Researcher: The target is a polymerase beta nucleotidyltransferase domain-containing protein, possibly just one domain of it: MVVRSSRNIYIALATLLEHMLQKYTRYRVLREFFDCPTKDFHMRELSRRTKIAQPSVTNHLNSLVKEGLVIKEKKGIYPTYVANRDNVLFKLYKKSDVILRIKQTGLGDYIYDACQPDAIVLFGSSAKGEDLENSDIDLFIQAPEKRLNLLQYEKKLNRKINLFFEENFSRLSGELKNNIINGTVLNGYLKVF

The starting design is an 81-residue minibinder: MSRSVVPDEAEQRIDELADKVLELYDRSPDEDPDELERELDKSVKALKEYIRNSSLSETDKVFFLAMIDEFGNFGRSVIHQ

Modelled complex:
Amino acid sequence: MVVRSSRNIYIALATLLEHMLQKYTRYRVLREFFDCPTKDFHMRELSRRTKIAQPSVTNHLNSLVKEGLVIKEKKGIYPTYVANRDNVLFKLYKKSDVILRIKQTGLGDYIYDACQPDAIVLFGSSAKGEDLENSDIDLFIQAPEKRLNLLQYEKKLNRKINLFFEENFSRLSGELKNNIINGTVLNGYLKVF
Amino acid sequence: MSRSVVPDEAEQRIDELADKVLELYDRSPDEDPDELERELDKSVKALKEYIRNSSLSETDKVFFLAMIDEFGNFGRSVIHQ
């Protein structure tokens, strides 16, 4: 027999909110490593950057180190933390983060409306989760070349965006074909034949 | 729960969604669950559009959209109990 209680639902909602906030703050710490993959961080610096309390940052760092996403180093009195850039899951999460950020800016819709491309493909280091601080974002646009104003999107992403136009995939060099076909299709369907 | 982590306006809107879930749950013994679910879906959709059009960072938008979906899923679940 199940007893209905608004108090039980209230408690469950509060617990869900707490759980989501823990996931959110953990993700905000991890994102500092995505944005600065070569930087050595002290815990206090991460706390300042994220505005998350130091005990919570410490708990998240311990969790990230245990999962293998972050490397803890002891070079002095206070430990430092650096991204585990060669870790397969780190690259996957970093790649997924940049794809999501690009989509949330509306860049894909803007390009699609302006160029009506067969496909928009993210390629290069960002498509592999291997991009470094201030690496450009490389997009292949399967359409005739067109001048676009990218300033607002570059500001939102804090990165330069390079567009590569070619309507006929077969005209690309073999190396460029390999890079693009191993990229991520953001919009449409890449026509290779 | 730390207020310094979540922007005040977004936090207030999420609290309002939680209150809506409680309201719909309280009504569920006496009302059509499909109609209550449609009312919930309207609230979820409206809040998601607010977040999408906000000045929040892209990372914050991803998080809040996911949270709103989880509250919606929870709300649907309890309405049909």

What is the site like?

Modeller: It is mostly helical, with nonpolar target residues such as I9, L13, L16, L17, M20 and L21 alongside tyrosines and charged side chains. Every structure and outcome here is computed by prediction, not measured.

Researcher: Could D26G, in the binder's first helix, weaken the interaction with the target?

Modeller: The starting design cannot be placed reliably, so D26 has no contacts to describe. Yes, the substitution is predicted to weaken binding. The mutant's placement is also uncertain, though glycine may destabilize the helix. The start remains the running best.

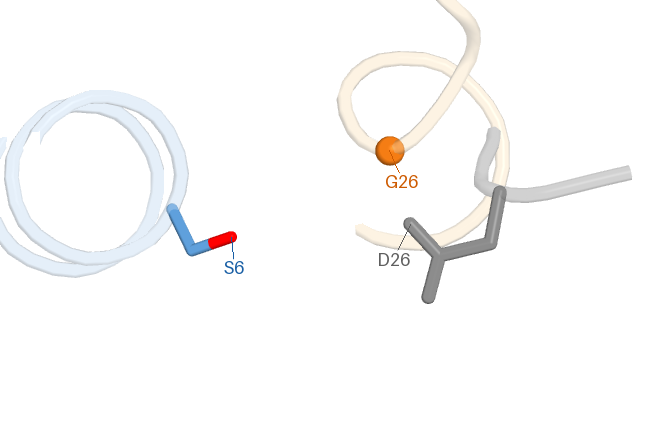
D26G is shown near target S6, with the old side chain gray, the new one orange and target residues blue. Each close-up shows one of several predicted models, with close polar atoms joined by dashes; some don't hold up in repeat predictions, and the text doesn't count them.

Researcher: Hypothetically, would E58D, in the third helix, make binding worse or better?

Modeller: E58's partners are equally unknown. Neither: predicted binding stays about the same. The shorter side chain keeps its charge, the binder still has no settled position, and the substitution is dropped.

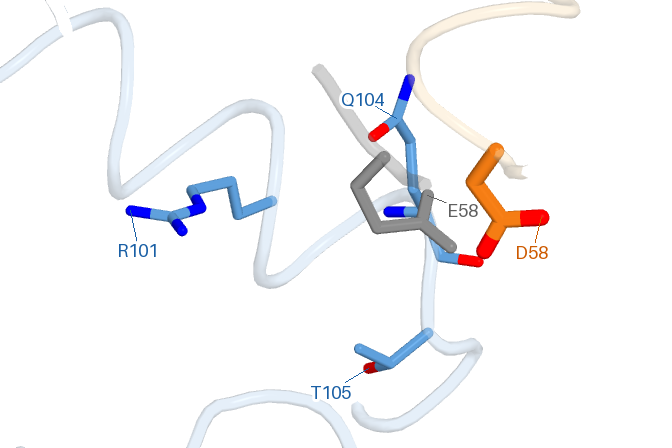
E58D is shown with target R101, Q104 and T105.

Researcher: I only have budget for mutants that improve binding. Does D15R qualify?

Modeller: D15, in the first helix, has no assignable contacts either. It qualifies; predicted binding goes up. The binder now takes a defined position, with R15 against target L17. Arginine's long hydrocarbon stem probably suits a leucine neighbour better than a short carboxylate does. This becomes the running best.

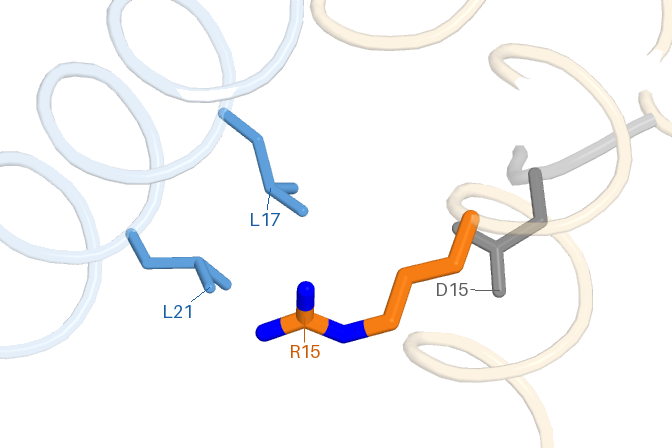
D15R is shown with target L17 and L21.

Researcher: Does V62A retain, exceed or fall short of the running best's binding?

Modeller: V62, in the third helix, rests against target Q104. The mutant is predicted to fall short. It loses its defined position, perhaps because alanine is too small to maintain the local packing.

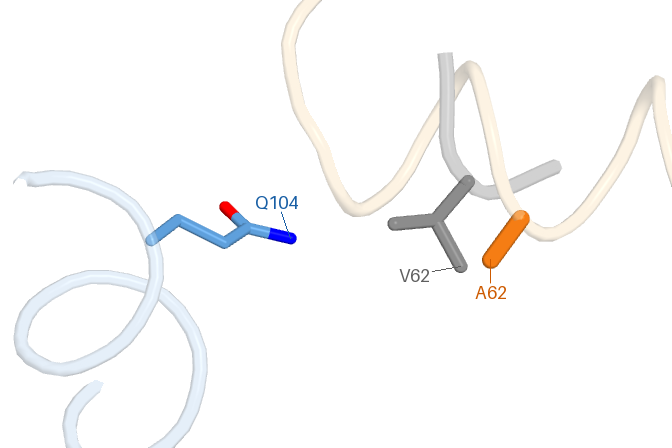
V62A is shown with target Q104.

Researcher: Does I14Y show enhanced affinity over the running best?

Modeller: I14, in the first helix, only grazes target L17. No, modelled affinity is diminished. The tyrosine finds no consistent partner on the target, and its larger ring may fit poorly where isoleucine sits.

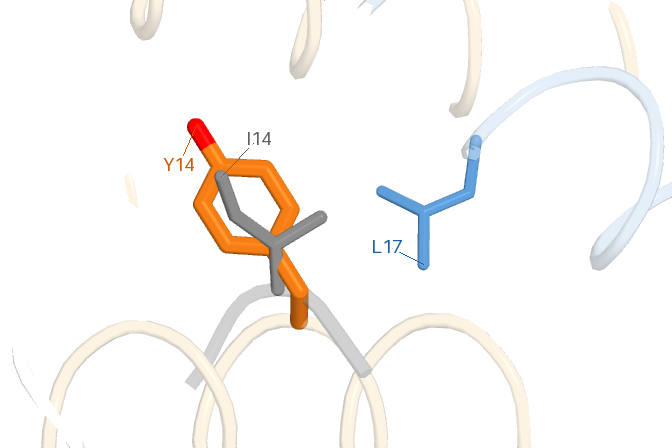
I14Y is shown with target L17.

Researcher: How would V21W+F71I change engagement with the target?

Modeller: V21 in the first helix meets target L13, while F71 in the third covers target L13, L16 and L17. The pair is expected to weaken engagement greatly, and no reliable complex emerges. Tryptophan may crowd the interface, but I cannot separate the two effects.

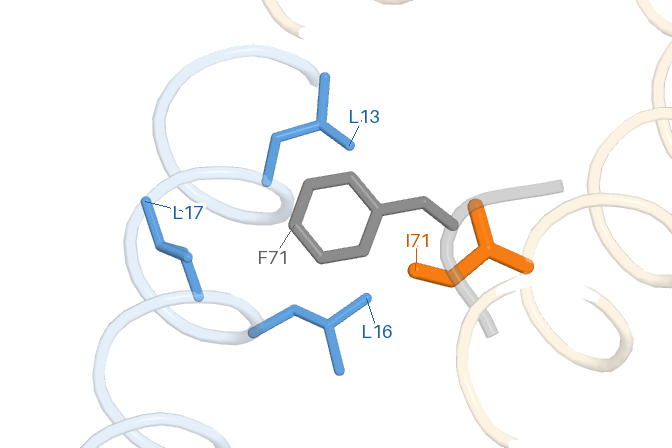
F71I is shown with target L13, L16 and L17, the mutant overlaid on the earlier design's pose.

Researcher: Could L22I+F74W weaken the interaction?

Modeller: The binder's L22, in the first helix, contacts target I9, Y10 and L13, and its F74, in the third, contacts target I9, A12 and L13. Yes, the predicted loss is large, and the placement becomes uncertain. Both new residues are hydrophobic, so this patch may be sensitive to shape, though either could be responsible.

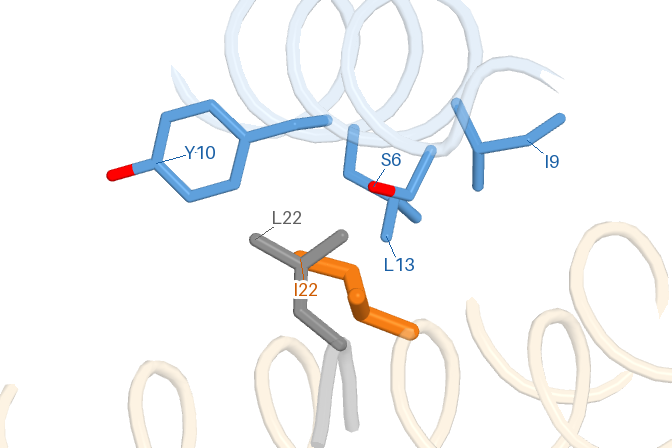
L22I is shown with target S6, I9, Y10 and L13.

Researcher: Would L22I+M67Q make binding worse or better?

Modeller: L22 has those same partners, and M67 in the third helix lies against target M20 and L21. Worse, by prediction, with no dependable arrangement. Glutamine would bring a polar amide to a greasy surface, but L22I is never tried alone, so the blame stays unassigned.

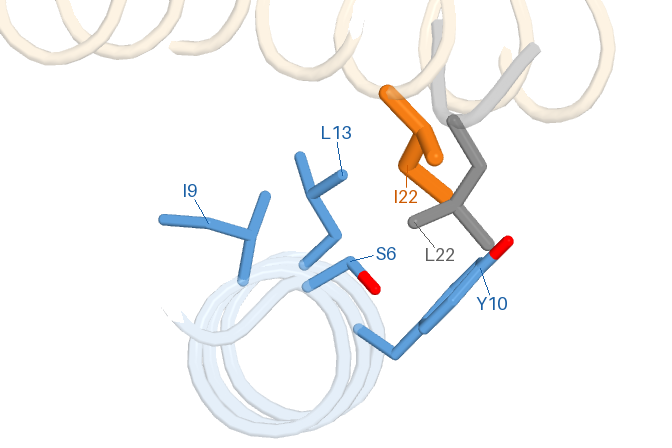
L22I from this pair is shown with target S6, I9, Y10 and L13.

Researcher: Does F71R earn a place in my budget?

Modeller: It replaces the ring covering target L13, L16 and L17. It doesn't; computed binding drops sharply. The binder no longer docks consistently, plausibly because burying a charge among leucines is costly.

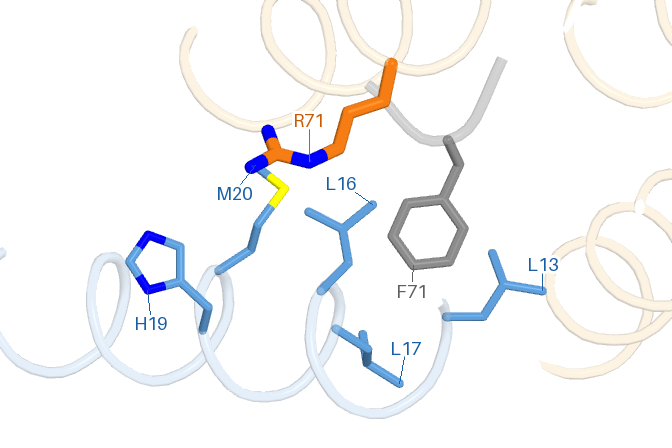
F71R is shown with target L13, L16, L17, H19 and M20, the mutant overlaid on the earlier design's pose.

Researcher: Tell me whether E70Q retains, exceeds or falls short of the running best's binding.

Modeller: E70, in the third helix, leans on target M20. The mutant falls far short in the prediction and cannot be placed with confidence. That contact doesn't explain the loss, since glutamine is nearly the same size. The charge may matter in some other way.

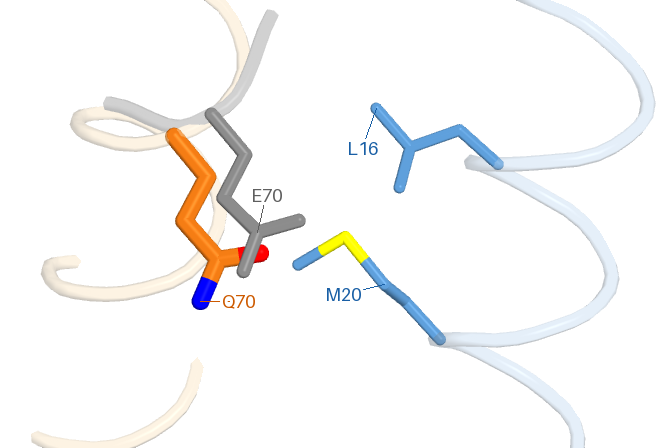
E70Q is shown with target L16 and M20.

Researcher: Does F71V show enhanced affinity over the running best?

Modeller: Again the ring on target L13, L16 and L17 is removed. Yes, predicted affinity is enhanced. V71 just brushes target L13 and M20, while the binder's F74 gains contact with target L16. A small nonpolar residue may let its neighbours settle closer without arginine's charge penalty. Isoleucine is similar, but appears only alongside V21W, so its own effect is unknown. F71V joins D15R in the running best.

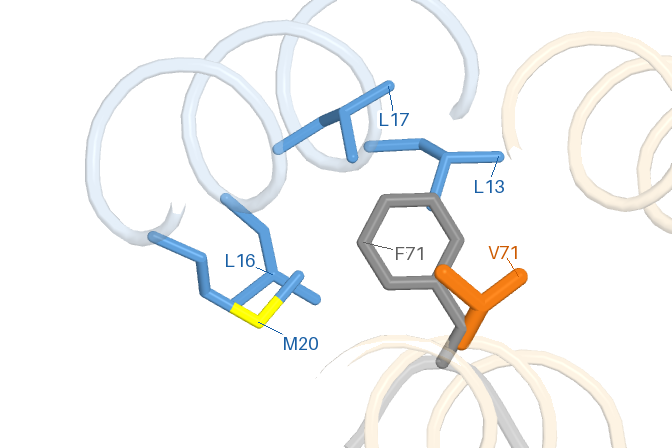
F71V is shown with target L13, L16, L17 and M20.

Researcher: How would V6S+A66D change engagement?

Modeller: Neither V6, in a loop, nor A66, in the third helix, keeps steady contact with the target. The pair is predicted to strengthen engagement. The new residues make no lasting contact either, so the interface doesn't explain the gain, and neither can take the credit alone. Both are carried forward.

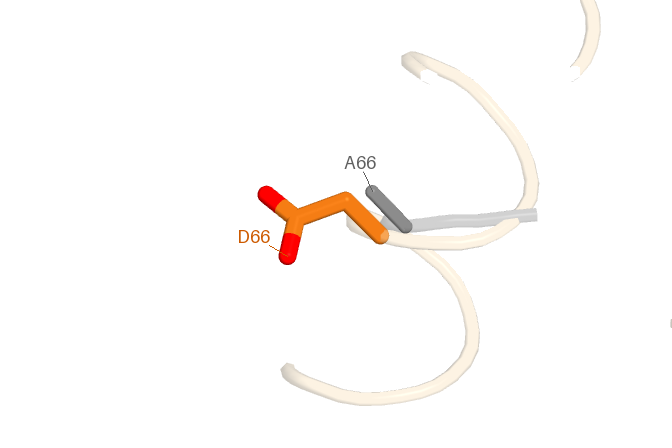
A66D is shown with no target residue close enough to draw.

Researcher: Could E58V weaken the interaction?

Modeller: In the running best, E58 sits against target Q104. Unlikely; modelled binding stays similar. Valine keeps that contact. Together with E58D, this suggests that neither length nor charge matters much here. The running best keeps E58.

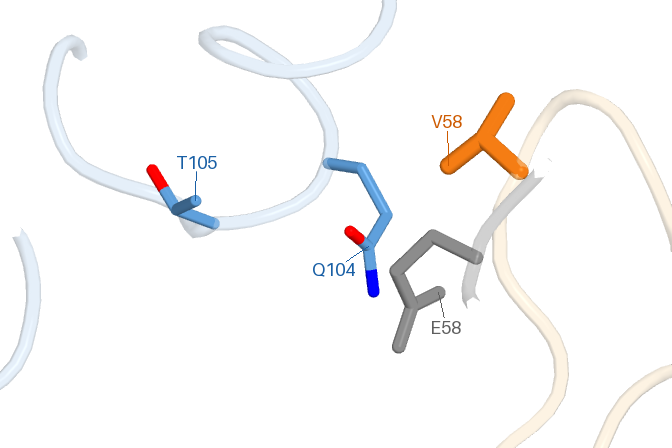
E58V is shown with target Q104 and T105.

Researcher: Hypothetically, would V62M make binding worse or better?

Modeller: V62 also rests on target Q104. Neither, according to the prediction. Methionine instead lightly touches target L100. Given the loss with alanine, this position may need some bulk but gain nothing from extra length. V62 stays.

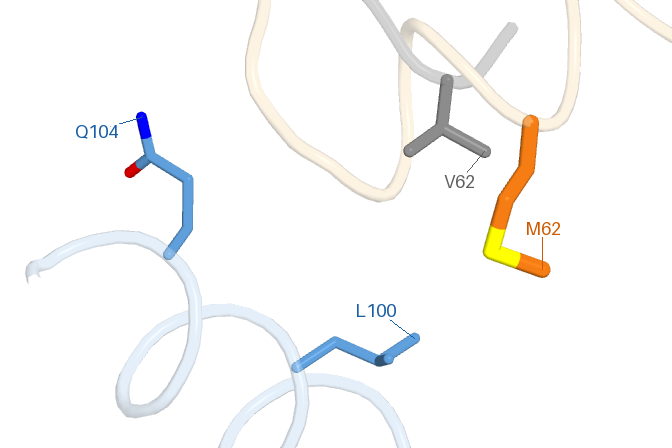
V62M is shown with target L100 and Q104.

Researcher: With my budget limited to improvements, does E11L qualify?

Modeller: E11, in the first helix, lies against target L21. It qualifies; predicted binding rises greatly. L11 nestles among target L21, Y24 and Y27, which probably suit leucine better than a charged glutamate. The binder also shifts: its S6 meets target E67, its P7 meets target R26, and its D8 forms a salt bridge with that arginine. In exchange, binder T59 and F63 leave target Y27, and binder D60 loses its salt bridge to target R31. The gain may therefore reflect the whole rearrangement. E11L is kept.

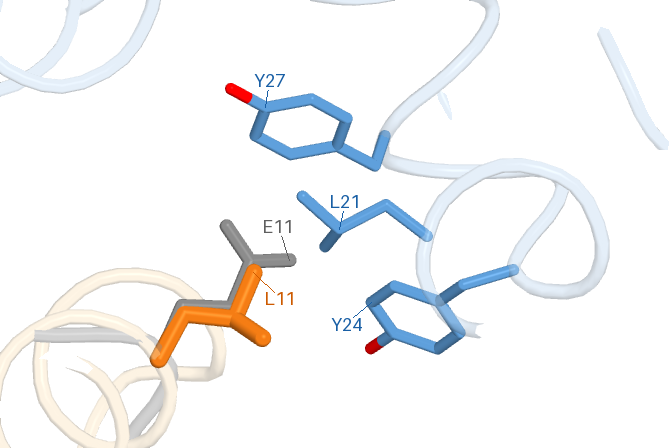
E11L is shown with target L21, Y24 and Y27, the old binder overlaid on the new pose.

Researcher: Which design is best overall?

Modeller: The one carrying V6S+E11L+D15R+A66D+F71V. It is predicted to bind far better than the start, with a confidently modelled interface. Its sequence is: MSRSVSPDEALQRIRELADKVLELYDRSPDEDPDELERELDKSVKALKEYIRNSSLSETDKVFFLDMIDEVGNFGRSVIHQ

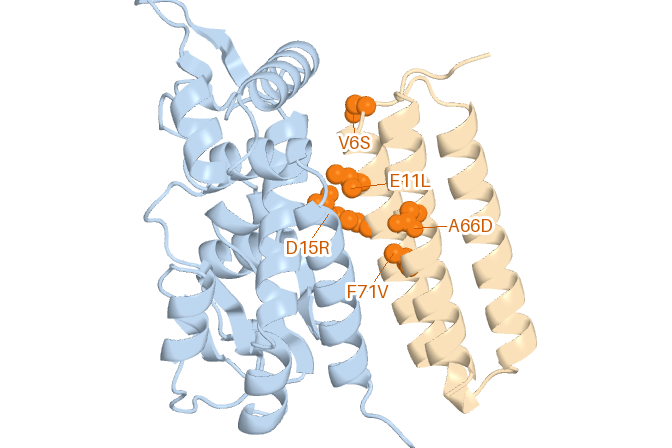
The whole final complex is shown with the target pale blue, the binder pale orange and side chains that differ from the start as orange spheres.

Researcher: What does this target want from a binder?

Modeller: The predictions favor two helices presenting nonpolar side chains to the target's hydrophobic strip. In the binder's first helix, L11 meets target L21, Y24 and Y27, while A18, V21 and L22 gather around target L13. In its third, F63, M67, F74 and V78 span the strip from target Y24 to I9, and E70 lies over target L16 and M20.

Polar contacts border that core. Binder D8 pairs with target R26, and binder Q12, R15, D26 and D60 hydrogen-bond to target S96, Y27, Y10 and Y24, respectively.

The clearest predicted preferences in the binder are for leucine at 11, a long arginine at 15, a small nonpolar valine at 71 and glutamate at 70. S6 and D66 are supported only as a pair, and position 58 looks tolerant. The predictions disfavor arginine at 71, glutamine at 70, tyrosine at 14, glycine at 26 and alanine at 62. They also favor leaving V21, L22, M67 and F74 as they are, although that evidence comes only from paired substitutions.